The binder covers a surface formed by two helices and their adjoining loops on a heavy-metal-associated domain-containing protein from Pseudomonadota. All structures and binding outcomes described here are predictions, with no experimental measurements behind them.

The target sequence is: MPSFDVRGMSCGHCVKAVTTSIHEIDPTAKVDVDLATGRVEVDSNRPADAIAKAIVEAGYEARPIS

The starting design, an 81-residue minibinder, is: SSPMARALLKLSGDELFEYVNSVQKRVRAMMVKRIGGEEERRRAARETVSLFKELAEGVEDPSLREFIEGLVAKLQALLAQ

On the target, a loop bearing Ser10 and Cys11 leads into a helix that presents Gly12, His13, Cys14, Lys16, Ala17, Thr20, Ser21 and Glu24. Alongside, another helix ends in Val56, Glu57 and Ala58, followed by the loop residues Gly59 and Tyr60. The binder meets this surface with its helices 2 and 4. Each candidate is made from, and compared with, the best design so far, called the current lead.

## Candidate 1: G13D

If G13D is introduced, the predicted result is essentially no change in binding. Neither glycine nor aspartate makes a lasting contact with the target from this position in binder helix 2, and the mutation is not kept.

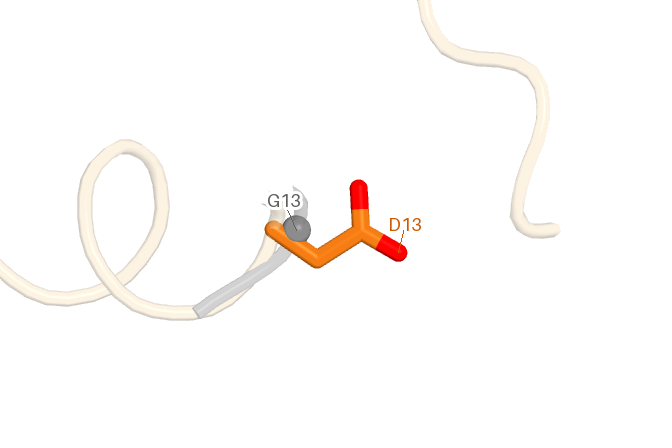
G13D, with no target residue near enough to draw; close-ups show the old side chain in gray, the new one in orange and target residues in blue. The close-ups each come from a single predicted structure, whose polar contacts are dashed; the text goes by what most predictions agree on, which may be fewer bonds.

## Candidate 2: N21I and F67Y

The N21I/F67Y variant shows poorer predicted binding. In the current lead, Asn21 of helix 2 grazes target Ala17, while Phe67 of helix 4 rests against target Cys11, His13, Cys14 and Ala17. The variant cannot be placed reliably on the target. Burying a tyrosine hydroxyl may be costly, but either mutation could be responsible, and both are dropped.

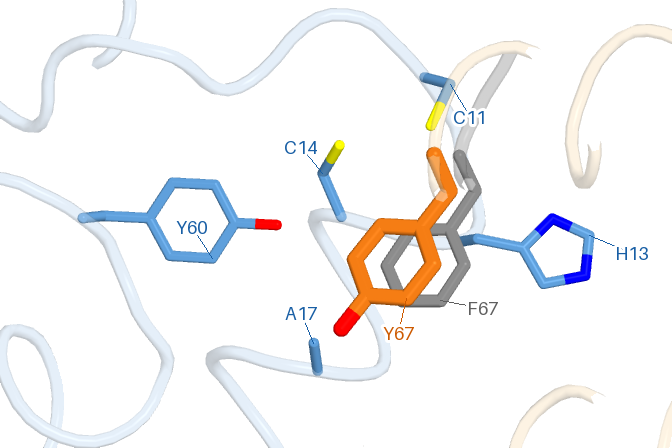
F67Y beside target Cys11, His13, Cys14, Ala17 and Tyr60.

## Candidate 3: K25N and L64K

The K25N/L64K variant is predicted to bind far less tightly than the current lead, which stays. Lys25 in binder helix 2 hydrogen-bonds to target Ser21 and forms a salt bridge with target Glu24; Leu64 in helix 4 lies against target His13. No dependable model of the new complex emerges. Plausibly, asparagine lacks the reach and charge of lysine, while a positive charge suits His13 less well than leucine does.

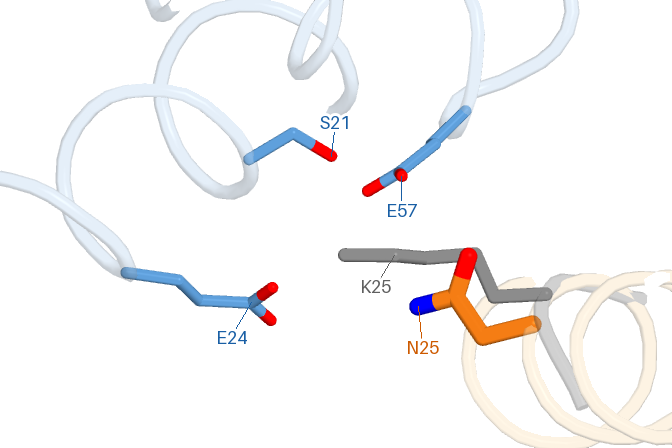
K25N, overlaid on the earlier design's pose, with target Ser21, Glu24 and Glu57.

## Candidate 4: E15A and Q24F

Together, E15A and Q24F render the binder far stickier toward the target in the model. Both lie in helix 2, where position 15 has no steady target contact before or after. Gln24 hydrogen-bonds to the backbone of target Ala58, whereas Phe24 lies against target Gly59. Binder Arg28 meanwhile leaves Gly59 and hydrogen-bonds to the backbone of target Val56.

Glycine leaves its backbone open to a flat ring, so Q24F is the likelier contributor, although this pair cannot separate the two. The candidate becomes the current lead.

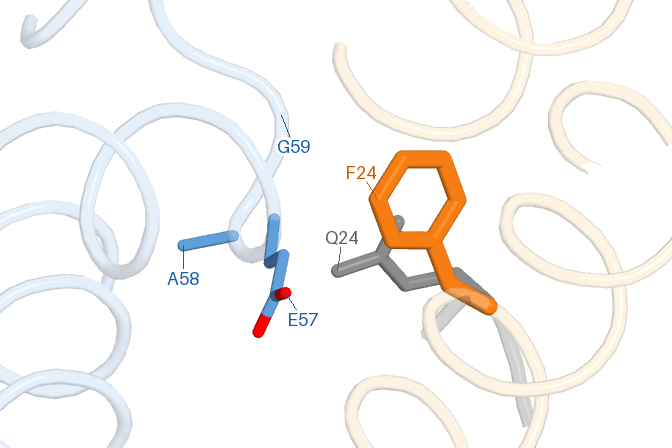
Q24F beside target Glu57, Ala58 and Gly59.

## Candidate 5: F17E

The modelled interaction of the F17E variant loses strength against the current lead. Phe17 in helix 2 covers target His13, Lys16 and Ala17; glutamate touches and hydrogen-bonds to His13 alone. A salt bridge from binder Asp14 to target Lys16 also disappears, although binder Lys74 gains a hydrogen bond to the backbone of target Gly59. The new polar contacts apparently fail to repay these losses, and Phe17 stays.

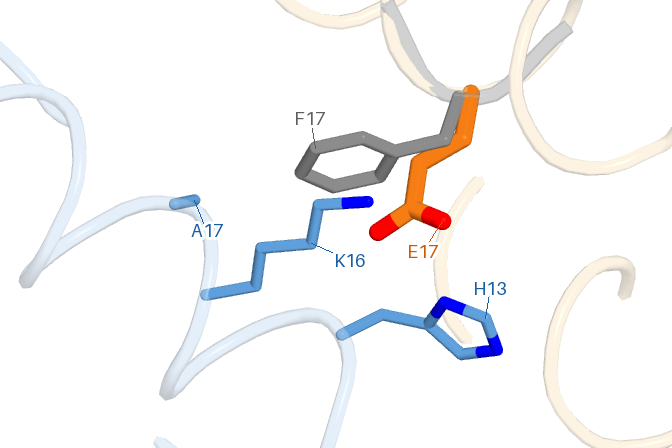
F17E beside target His13, Lys16 and Ala17.

## Candidate 6: F17Y and N21V

If F17Y and N21V are introduced, the predicted verdict is a large impairment. These helix 2 mutations alter the ring lying on target His13, Lys16 and Ala17 and the asparagine that brushes target Ala17 and Thr20. The variant's placement is uncertain. The added hydroxyl may fit badly, or valine may weaken the helix; neither is kept.

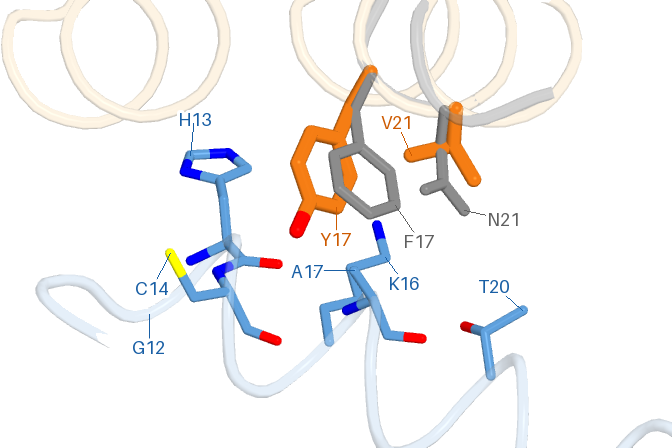
F17Y and N21V, overlaid on the earlier design's pose, near target His13, Lys16, Ala17 and Thr20.

## Candidate 7: N21E and F24R

The N21E/F24R variant shows much poorer computed binding and is set aside. Helix 2 loses the ring over target Gly59 and acquires a carboxylate at the position facing target Ala17 and Thr20. Charges may be unwelcome against these uncharged residues, but there is no trustworthy bound structure to confirm it.

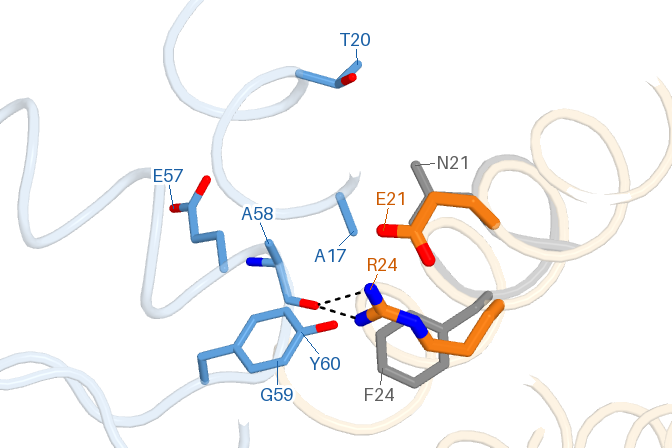
F24R and N21E near target Ala17, Thr20, Ala58, Gly59 and Tyr60.

## Candidate 8: F24Y and E66V

The F24Y/E66V variant is expected to bind far less tightly than the current lead and is discarded. Binder Tyr24 still lies on target Gly59. In helix 4, Glu66 hydrogen-bonds to target Ser10, which valine only skims, and binder Phe67 picks up contact with target Cys11. The cost could come from the lost hydrogen bond or from a poorly accommodated tyrosine hydroxyl.

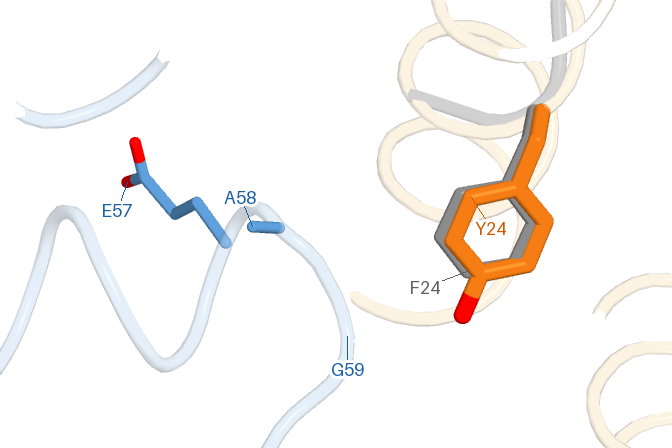
F24Y beside target Glu57, Ala58 and Gly59.

## Candidate 9: G13D

Made on the lead that carries Ala15 and Phe24, G13D leaves the modelled binder about as sticky as before. This helix 2 position again has no stable target contact with either residue, and glycine remains.

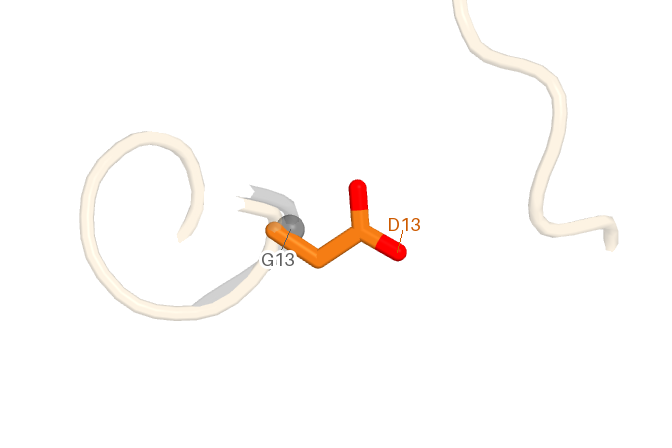
G13D, with no target residue close enough to appear.

## Candidate 10: E38R and L71N

The predicted interaction of the E38R/L71N variant gains strength over the current lead. Neither position 38 in helix 3 nor position 71 in helix 4 steadily touches the target, before or after. Elsewhere, binder Ser63 gains hydrogen bonds to the backbone of target Gly12 and His13, and the backbone of binder Leu64 bonds to His13. Helix 4 may be settling differently, but the contacts do not reveal which mutation is responsible. Both are carried forward.

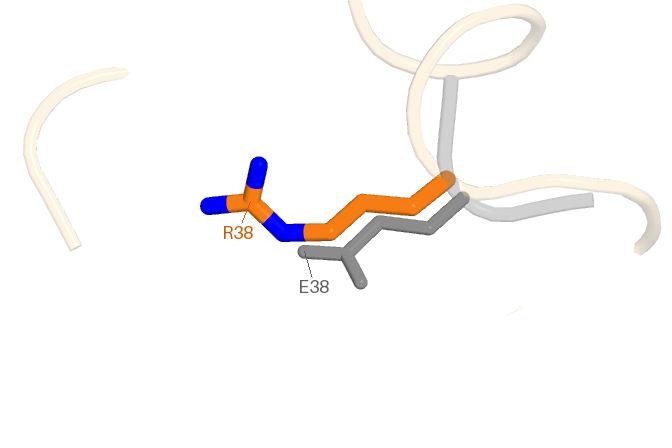
E38R, with no target residue within drawing range.

## Candidate 11: E66V

If E66V is introduced alone, binding is predicted to stay about the same, and the lead is retained. Binder Glu66 hydrogen-bonds to target Ser10 and leans on Ser10 and Cys11; valine keeps only the Cys11 contact. The hydrogen bond therefore seems dispensable. This points to F24Y as the main liability in candidate 8, though the backgrounds differ.

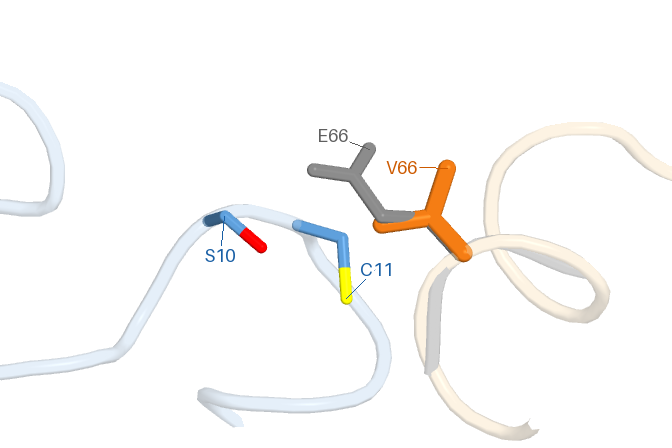
E66V beside target Ser10 and Cys11.

## Candidate 12: D14P and F67M

The D14P/F67M variant shows far poorer predicted binding and is not adopted. In the current lead, Asp14 pairs with target Lys16, and Phe67 sits against target His13, Cys14 and Ala17. The variant finds no reliable bound arrangement. Proline removes the charge and may distort helix 2, while flexible methionine may be a poor substitute for a flat ring.

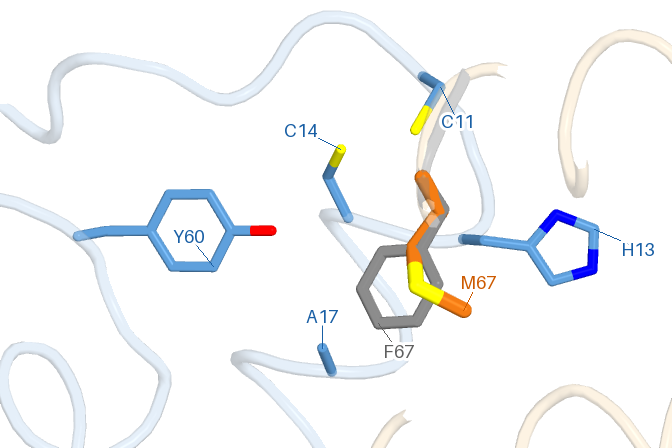
F67M, overlaid on the earlier design's pose, with target Cys11, His13, Cys14, Ala17 and Tyr60.

## Candidate 13: F24A and D61L

The F24A/D61L variant is computed to bind less tightly than the current lead, which stands. Binder Ala24 loses the contact with target Gly59, while loop position 61 only brushes target His13 with either side chain. Binder Arg28 shifts from target Val56 onto Gly59 and hydrogen-bonds to the backbone of Glu57 and Ala58. Loss of the ring is the likelier cause, with arginine apparently unable to compensate.

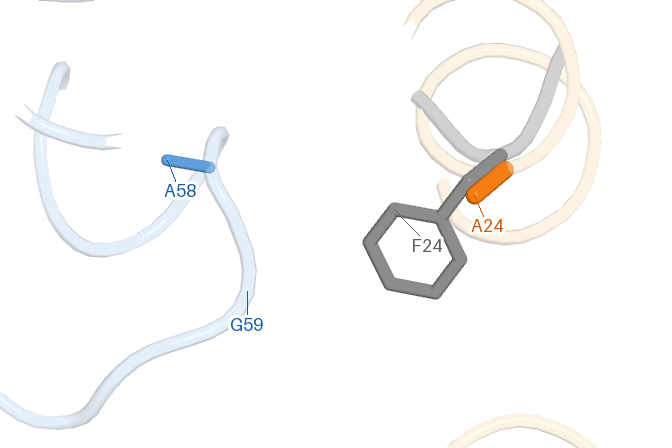
F24A beside target Ala58 and Gly59.

## Candidate 14: S63D

S63D renders the binder stickier toward the target in the prediction, and this candidate becomes the current lead. Ser63 in helix 4 already hydrogen-bonds to the backbone of target Gly12 and His13 and to the His13 side chain. Aspartate preserves these bonds and also nestles against target Cys11, Gly12 and His13. Binder Phe67 gains contact with Cys11, while the backbone bond from binder Leu64 to His13 is lost.

Gly12 and His13 begin a target helix, where exposed backbone amides generally welcome a negative charge. Aspartate probably caps this helix end more effectively than serine.

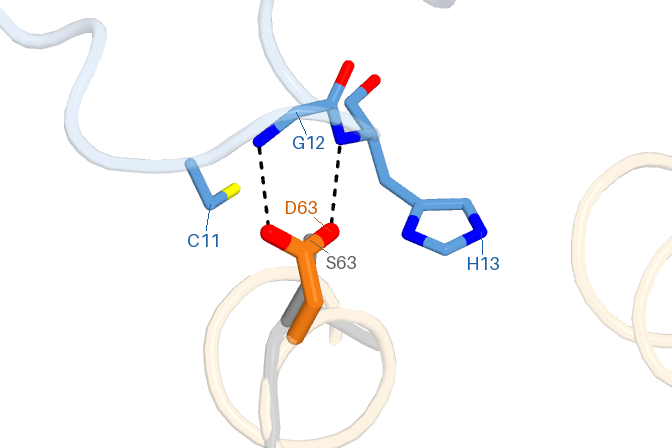
S63D beside target Cys11, Gly12 and His13.

## Candidate 15: R28Y and D63W

The computed interaction of the R28Y/D63W variant loses a great deal of strength against the current lead. The mutations remove Arg28 of helix 2, which bonds to the backbone of target Val56, and the aspartate that grips target Gly12 and His13. Bulky rings seem unlikely to reproduce those polar contacts, although the variant's position on the target is unresolved. Neither is kept.

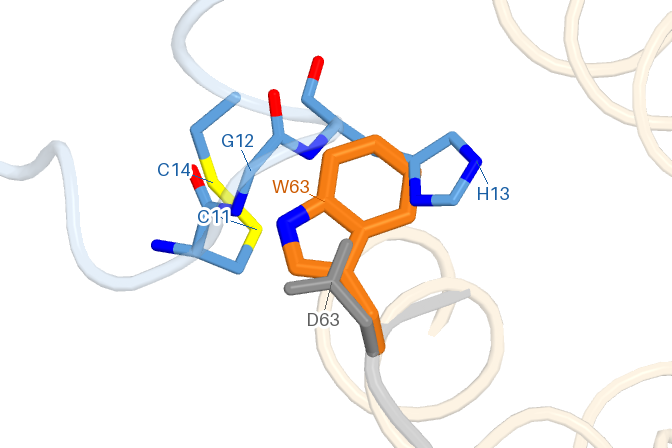
D63W, overlaid on the earlier design's pose, with target Cys11, Gly12, His13 and Cys14.

## Candidate 16: D63Y and E66D

If D63Y and E66D are introduced, the expected result is severe impairment, so the lead is unchanged. Binder Tyr63 loses the hydrogen bonds to target Gly12 and His13 and merely grazes Cys11 and His13. The shorter Asp66 no longer holds target Ser10 or Cys11, and binder Phe67 also loses Cys11. Since position 66 tolerates valine, losing Asp63 is probably the greater harm.

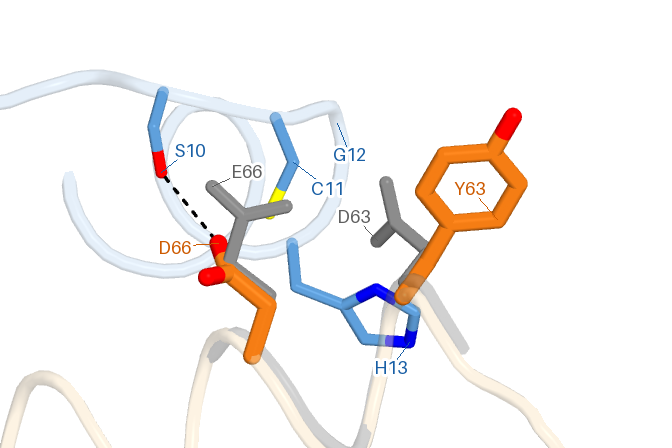
D63Y and E66D beside target Ser10, Cys11, Gly12 and His13.

## Candidate 17: F67V

The F67V variant shows far poorer predicted binding and is rejected. Binder Phe67 spans target Cys11, His13, Cys14 and Ala17, and with valine no convincing complex is obtained. Here the loss belongs to a single mutation. Valine is probably too small to fill the site, and the candidates containing tyrosine or methionine are consistent with a preference for a nonpolar ring.

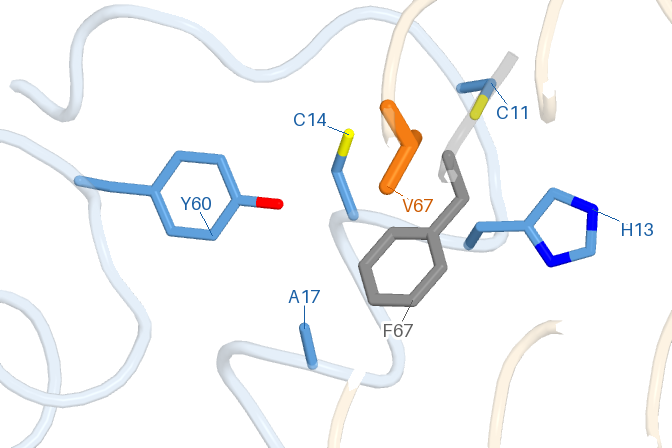
F67V beside target Cys11, His13, Cys14, Ala17 and Tyr60.

## The resulting design

The best design overall is candidate 14, which carries E15A, Q24F, E38R, S63D and L71N. Its predicted binding is far better than that of the starting design, and its interface is modelled with confidence.

Its sequence is: SSPMARALLKLSGDALFEYVNSVFKRVRAMMVKRIGGREERRRAARETVSLFKELAEGVEDPDLREFIEGNVAKLQALLAQ

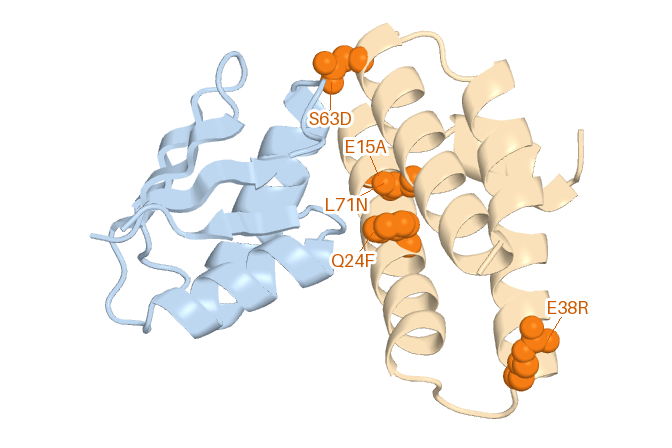
The whole final complex, with the target in pale blue, the binder in pale orange and side chains that differ from the start as orange spheres.

## What the target asks of a binder

The predictions favor phenylalanine at binder positions 17, 24 and 67. Phe17 and Phe67 cover the target helix around His13 and Ala17, and single mutations support both. Phe24 lies over target Gly59, with support that is consistent but comes only from paired mutations. At position 63 the predictions favor aspartate, a short acidic side chain that bonds to the start of the target helix at Gly12 and His13.

Around these, the favored design keeps salt bridges from Asp14 to target Lys16 and from Lys25 to target Glu24. Its Arg28 bonds to the backbone of target Val56, Leu64 rests on target His13, and Lys74 lies along target Gly59 and Tyr60. None of these is tested in isolation. Binder position 13 tolerates aspartate, and position 66 tolerates valine.

The predictions argue against glutamate at binder position 17 and valine at 67. Less certainly, because the mutations come in pairs, they also disfavor tyrosine in place of any of these phenylalanines, a small or charged residue at 24, and a bulky aromatic side chain at 63.